Side-chain variants of a minibinder against a DUF1659 protein

A leucine at the end of a helix, ringed by binder side chains, marks the binding site on this target, a DUF1659 domain-containing protein from Bacillaceae. The site continues along that helix, across a loop and onto a strand. All structures and binding outcomes described here come from computation, not measurement.

Target: MAQEMLTESRLRLIFEAGIDGKGEPIFKTKTFNNITKSATADQLYQAAQAIAALSADLLSGVERSDSSQIIG

Starting 73-residue minibinder: SSNYVVEVEGQKFTLAQVRRQRRLVALAISLLEPPPEGEEAKAAKGPDEVDPRAELAKLRRLRRIFKEAAEAQ

Predicted starting complex, target first:
């Protein structure tokens, strides 16, 4: 029976950082690799807000990305 | 009205905000610290990837700043 083993979780913060010369929003991201795998969405959102509280740019998104190994 | 007790990187914080930020910064540190002690932190590989050592150092500095600001009250 195959099993899934979570090997890495990543947190990505997306900021709106103004408007470019064509009038479209500029997005900047910060990616944090190897975050704690057991983190809940609430914990990640609160951590993102703590980090974003020092930014002049608006926090517009918070994403989690997980990588897993499939083992037989 | 609310009094600001500290300014960090152009952002002003009241005592209530400092106490909240202490909890949230501590949470952020706990989520970013690698579980295996002694392993070298991996260097940032992409333009958007955060250097984990530098980011943790910033968060730990913020934790000290907010702790001292709260205790000065």
């Amino acid at each position: 029976m195959a099993q899934e083993m979570l090997t890495e979780s990543r947190l990505r913060l997306i900021f709106e950082a103004g408007i470019d010369g064509k009038g479209e929003p500029i997005f900047k991201t910060k990616t944090f690799n190897n975050i704690t795998k057991s983190a809940t969405a609430d914990q990640l959102y609160q951590a993102a807000q703590a980090i974003a509280a020092l930014s002049a740019d608006l926090l517009s998104g918070v994403e989690r990305s997980d990588s897993s190994q499939i083992i037989g | 009205s609310s009094n600001y007790v500290v300014e960090v990187e152009g952002q002003k914080f009241t005592l209530a905000q400092v106490r909240r930020q202490r909890r949230l910064v501590a949470l952020a540190i706990s989520l970013l610290e690698p579980p295996p002690e002694g392993e070298e932190a991996k260097a940032a590989k992409g333009p958007d990837e955060v250097d984990p050592r530098a980011e943790l150092a910033k968060l730990r500095r913020l934790r000290r700043i907010f702790k001292e600001a709260a205790e000065a009250q």

Each trial mutates the working design, the best binder so far, and is compared with it. Mutations carry forward only when the prediction improves.

How do Q21->M and L32->F affect recognition of the target? Predicted recognition improves, and both enter the working design. In the binder's first helix, Q21 only grazes target A50 and A53, whereas methionine packs against these and L54. At loop position 32, phenylalanine keeps the contact with the target's own F32 and adds its L11, I35 and I51. Broader nonpolar packing probably helps, though either mutation could be responsible.

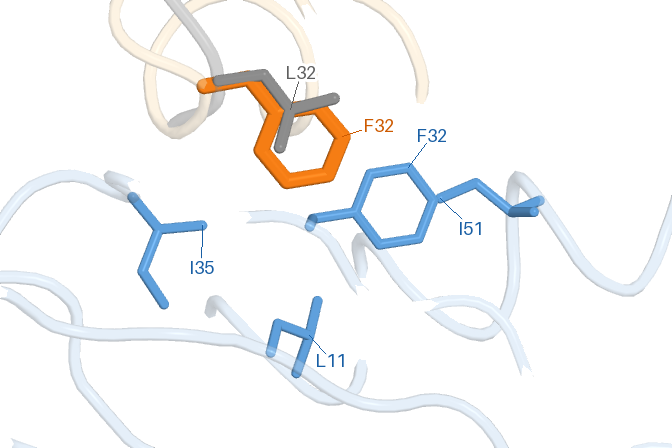
L32->F with target L11, F32, I35 and I51, showing the old side chain in gray, the new in orange and the target's residues in blue. These views use one predicted model apiece and draw its polar contacts as dashes; only those that persist from model to model count as bonds in the text.

Would E33->I with F66->L be a step backward? Yes, modelled binding worsens. Loop residue 33 trades a backbone hydrogen bond with target N34 for packing on I35 and T36. In the binder's third helix, residue 66 lets go of target L54, as do binder V8 and Q11. These losses may outweigh gains that include a salt bridge from binder E55 to target K30.

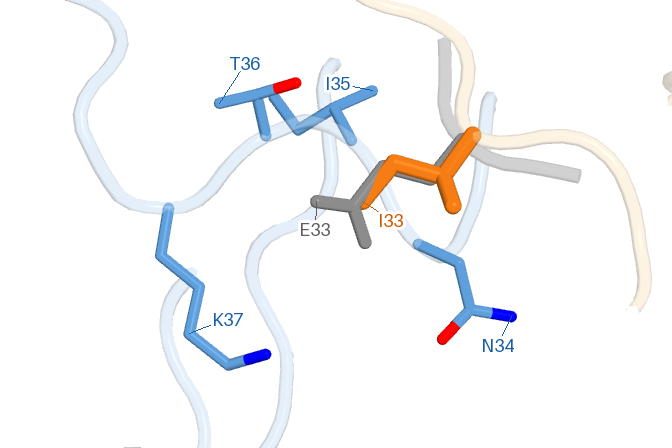
E33->I beside target N34, I35 and T36.

Is binding impaired by E33->H and V50->W? Yes, it is predicted to be. Histidine hydrogen-bonds to target T36 but loses the backbone bond to N34. In a binder loop, V50 pairs its backbone with target T31 and touches K30 and F32; tryptophan retains only K30. Its bulk may disturb pairing with the target strand.

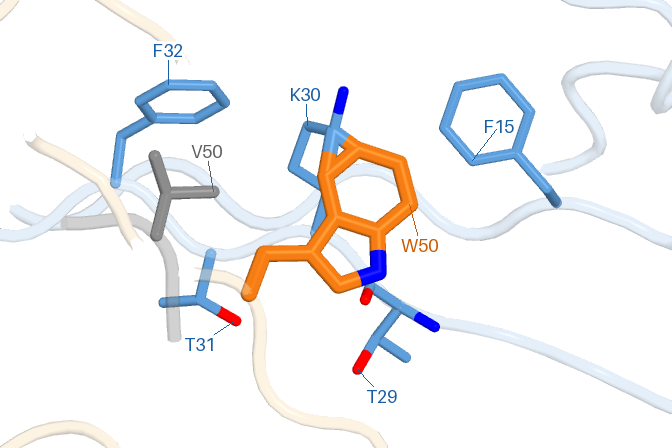
V50->W with target K30, T31 and F32.

What does F13->Y do to recognition? Computed recognition suffers. From the binder's second strand, phenylalanine rests on target A53 and L54, while tyrosine merely brushes A53. Binder V8, Q11 and M21 also lose target L54, suggesting that the added hydroxyl unsettles this nonpolar cluster.

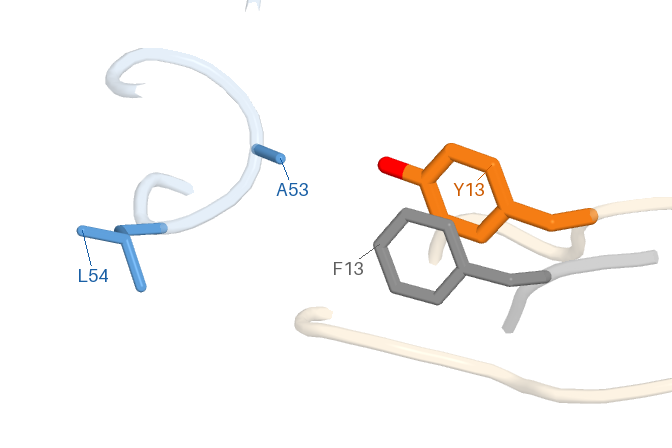
F13->Y near target A53 and L54.

Would L31->A with F32->L set the binder back? Yes, predicted binding worsens greatly. L31, ending the binder's first helix, normally lies against target A39, Q43 and L44, and binder F32 reaches the neighbouring nonpolar patch. The variant cannot be placed reliably on the target, so lost packing from the smaller side chains is only a plausible explanation.

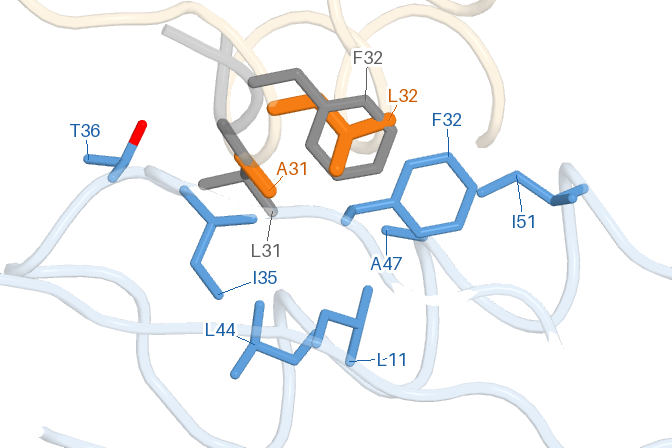
L31->A and F32->L with target F32, I35, L44 and I51.

Do L27->T and F32->Y impair binding? No, it is preserved in the prediction, and the working design stays as it is. In the first helix, threonine keeps leucine's contacts with target Q43 and Q46 and adds a hydrogen bond to Q46. Tyrosine holds target I35 but gives up L11, F32 and I51. The changes may offset each other, or each may matter little.

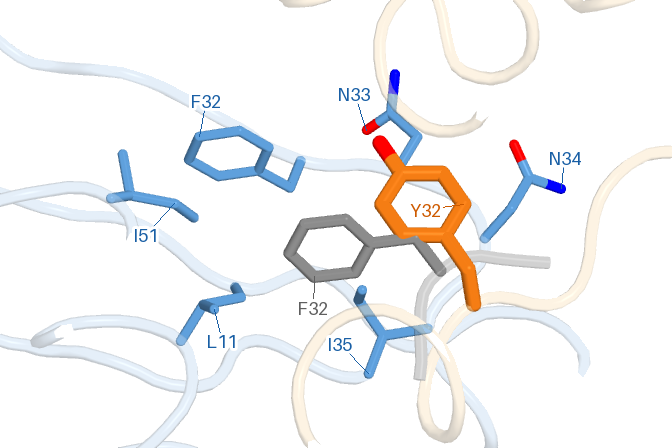
F32->Y with target L11, F32, I35 and I51.

How does recognition respond to L31->F and L62->N? It suffers badly in the model. Phenylalanine keeps the backbone bonds to target T36 but exchanges L44 for A47. In the third helix, polar asparagine hardly reaches target L54, where leucine was seated. A poorly fitting ring, a polar group beside a nonpolar one, or both could be to blame.

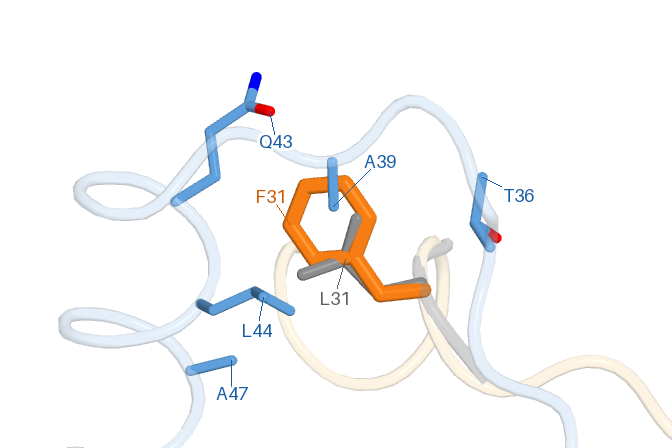
L31->F among target A39, Q43, L44 and A47.

Would E33->Q be a step backward? No, the prediction is more like standing still, so the mutation is not kept. Both residues make the same backbone hydrogen bond with target N34, which suggests that the negative charge contributes little here.

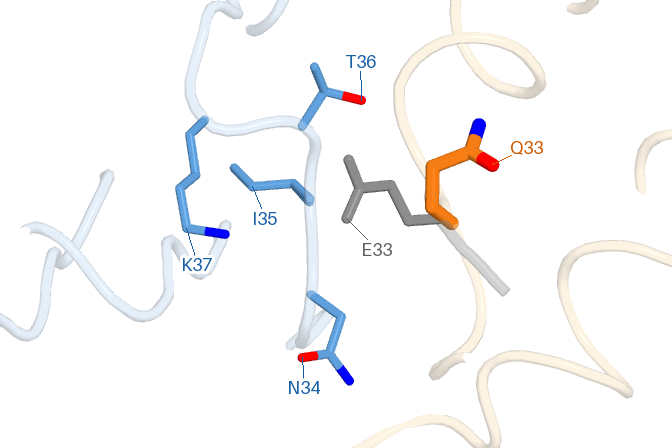
E33->Q near target N34, I35 and T36.

Is binding impaired by L31->R and D48->N? Yes, predicted binding is severely impaired. Arginine puts a charge where leucine meets target A39 and L44, and asparagine alters a loop residue that hydrogen-bonds to target T29 and T31. Burying a charge is a likely cost, but no dependable model of the complex emerges to show the new contacts.

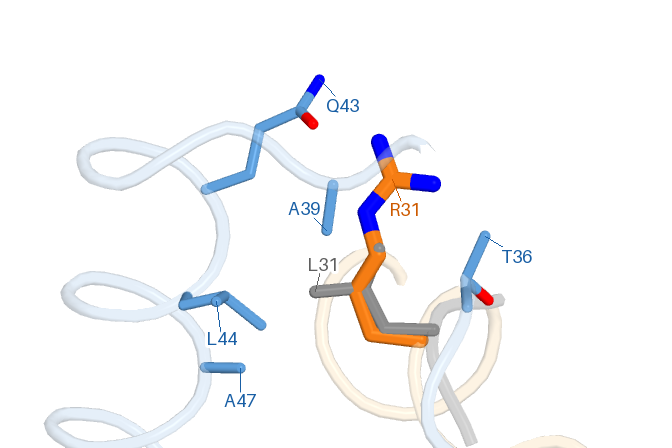
L31->R with target A39, Q43 and L44.

What is the effect of L27->M and D48->Q on recognition? It is expected to suffer. Methionine touches target Q43 and Q46 just as leucine does. Glutamine keeps the backbone pairing with target T31 but loses aspartate's side-chain hydrogen bonds to T29 and T31, and binder M21 slips off target L54. The shorter, charged aspartate may suit those threonine hydroxyls better.

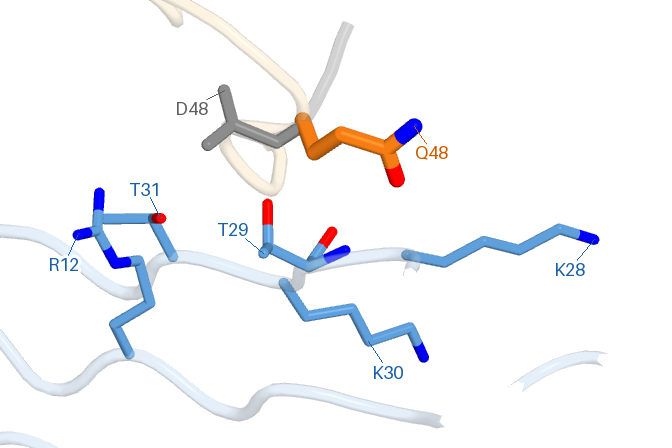
D48->Q beside target T29, K30 and T31.

Would E9->R set this binder back? Yes, computed binding worsens sharply. This loop residue goes from skimming target L54 to packing against it, while binder F13 loses target A53 and binder M21 loses target L54. Arginine may crowd its neighbours, but the contacts do not explain so large a drop.

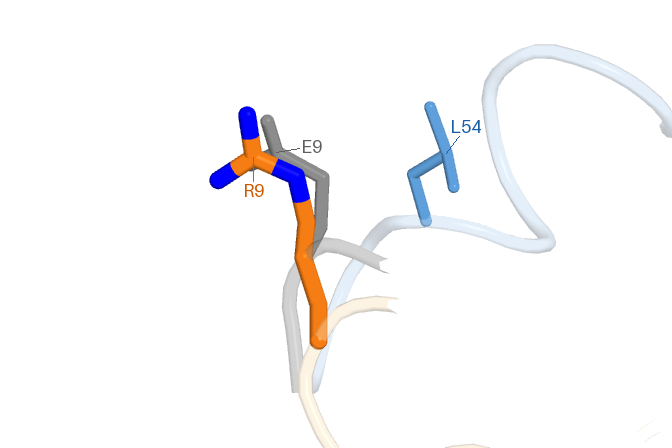
E9->R next to target L54.

Do L24->S and F66->L impair binding? Yes, according to the prediction. L24, in the binder's first helix, covers target Q46 and A50, which the small, polar serine scarcely reaches. Binder residues 13, 21 and 66 all lose target L54. Thinner nonpolar cover of the target helix is the likely cause.

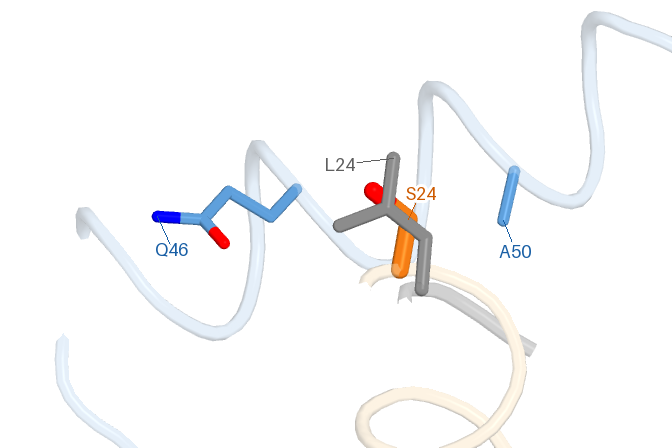
L24->S facing target Q46 and A50.

How well is the target recognised after E9->N and L62->F? Less well, the model predicts. Asparagine turns a glancing contact into a hydrogen bond with the backbone of target L54, and phenylalanine packs on L54 as leucine does. However, binder V8 and Q11 lose that residue, perhaps because the larger ring or the new bond rearranges the cluster.

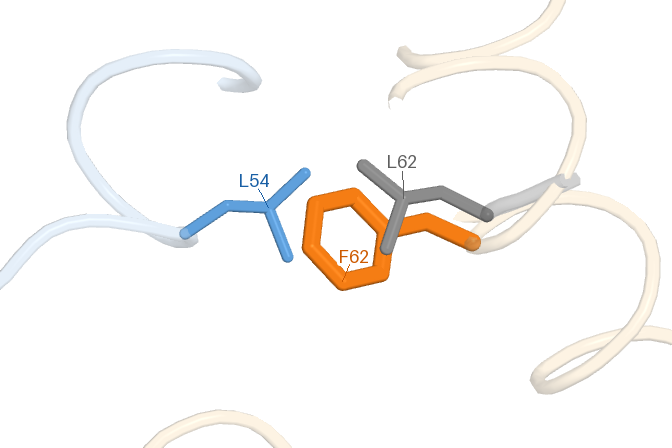
L62->F against target L54.

Would E33->N with L62->A be a step backward? No, it is a predicted step forward, and both join the working design. Asparagine keeps the backbone pairing with target N34 and adds side-chain hydrogen bonds to that residue's backbone and to T36. Alanine still touches target L54, and binder E9 now settles there too, although binder F32 loses target L11. The new bonds, reduced crowding or both may account for the gain.

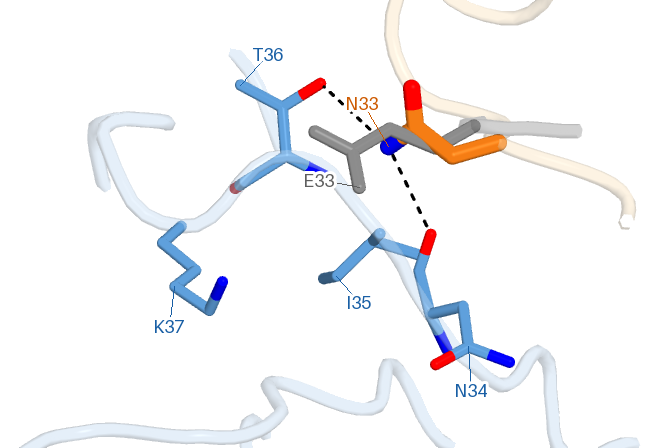
E33->N with target N34, I35 and T36.

Is binding impaired by S30->Q? No, modelled binding is preserved, with no gain to carry forward. This first-helix position bonds to target T36 through its backbone, which glutamine can do as readily as serine. Binder N33 loses its bond to target T36 at no evident cost.

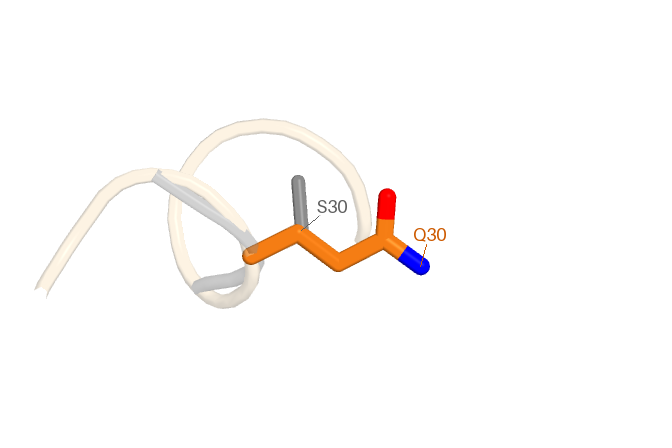
S30->Q, with no target residue close enough to be drawn.

What happens to recognition with Q11->D and N33->Y? It suffers in the prediction. Strand residue 11 leaves target L54 and S55 for A56, and binder E9 and F13 also lose target L54. Tyrosine leans on target F32 and abandons asparagine's hydrogen bonds to N34 and T36. Either set of losses could explain the result.

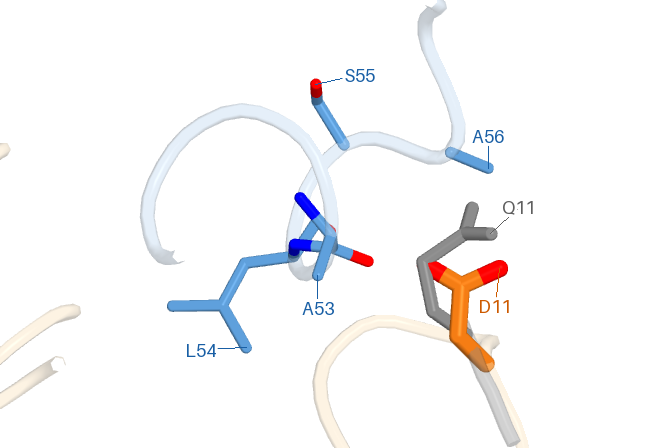
Q11->D near target L54, S55 and A56.

Would F13->W with L59->K be a setback? Yes, predicted binding is far worse. Tryptophan enlarges the ring that sits on target A53 and L54, while lysine charges a third-helix position at the fringe of target I51 and L54. Bulk or charge may disrupt this patch, but the variant's placement is too uncertain to tell.

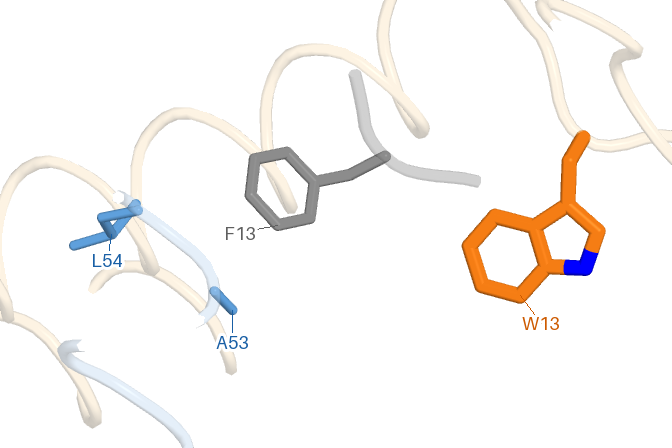
F13->W near target A53 and L54, with the variant laid onto the earlier design's pose.

Is binding impaired by V8->A and R20->V? No, it is expected to stay about the same, and neither is kept. In the first strand, alanine retains little of valine's contact with target L54, and first-helix residue 20 loses its hydrogen bond to target Q49. Both interactions appear dispensable.

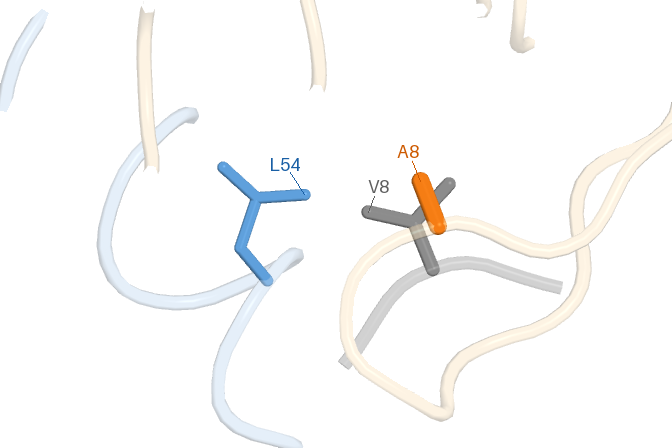
V8->A beside target L54.

How does F32->V affect recognition? Predicted recognition improves, and valine enters the working design. It keeps target F32 and gives up I35, while binder L31 regains target A39 and binder N33 packs against target N34. A compact side chain may let its neighbours sit closer, at least with asparagine next door.

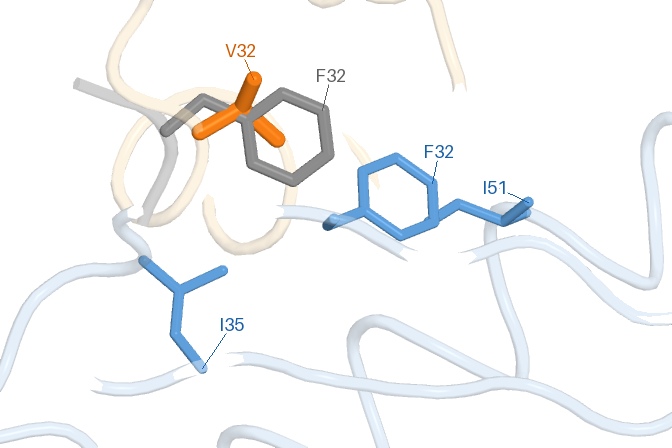
F32->V with target F32, I35 and I51.

The best design overall carries Q21->M, L32->V, E33->N and L62->A relative to the start. It is predicted to bind far better, with a confidently modelled interface.

Final design: SSNYVVEVEGQKFTLAQVRRMRRLVALAISLVNPPPEGEEAKAAKGPDEVDPRAELAKLRRARRIFKEAAEAQ

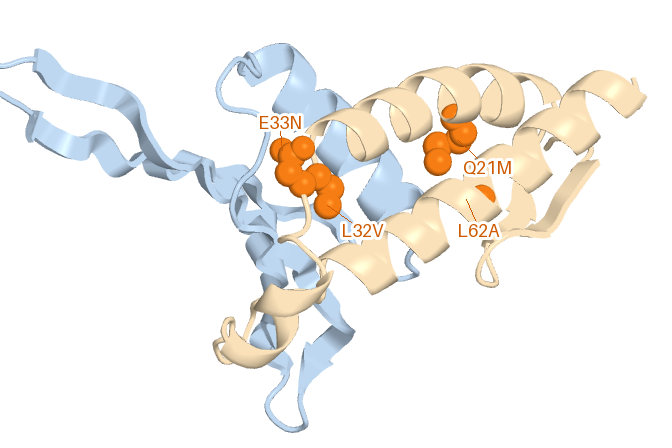
The final complex, with the target in pale blue, the binder in pale orange and side chains that differ from the start as orange spheres.

What does this target want from a binder? The predictions favor closely fitted nonpolar cover of its helix. Binder F13, M21, A62 and F66 surround target L54, binder L24 covers target A50, and binder L31 meets target A39 and L44. At binder position 32, valine outperforms phenylalanine despite touching less. Along the target's loop and strand, the predictions favor backbone pairing from binder positions 31, 48 and 50, with short polar side chains at 33 (asparagine) and 48 (aspartate).

They disfavor tyrosine at binder position 13 and, strongly, arginine at 9. Paired mutations, where blame is less certain, also argue against replacing binder L31, shrinking L24 or F66, placing large rings at 13, 33, 50 or 62 beyond what is already there, and bringing polar or charged groups to 59 or 62.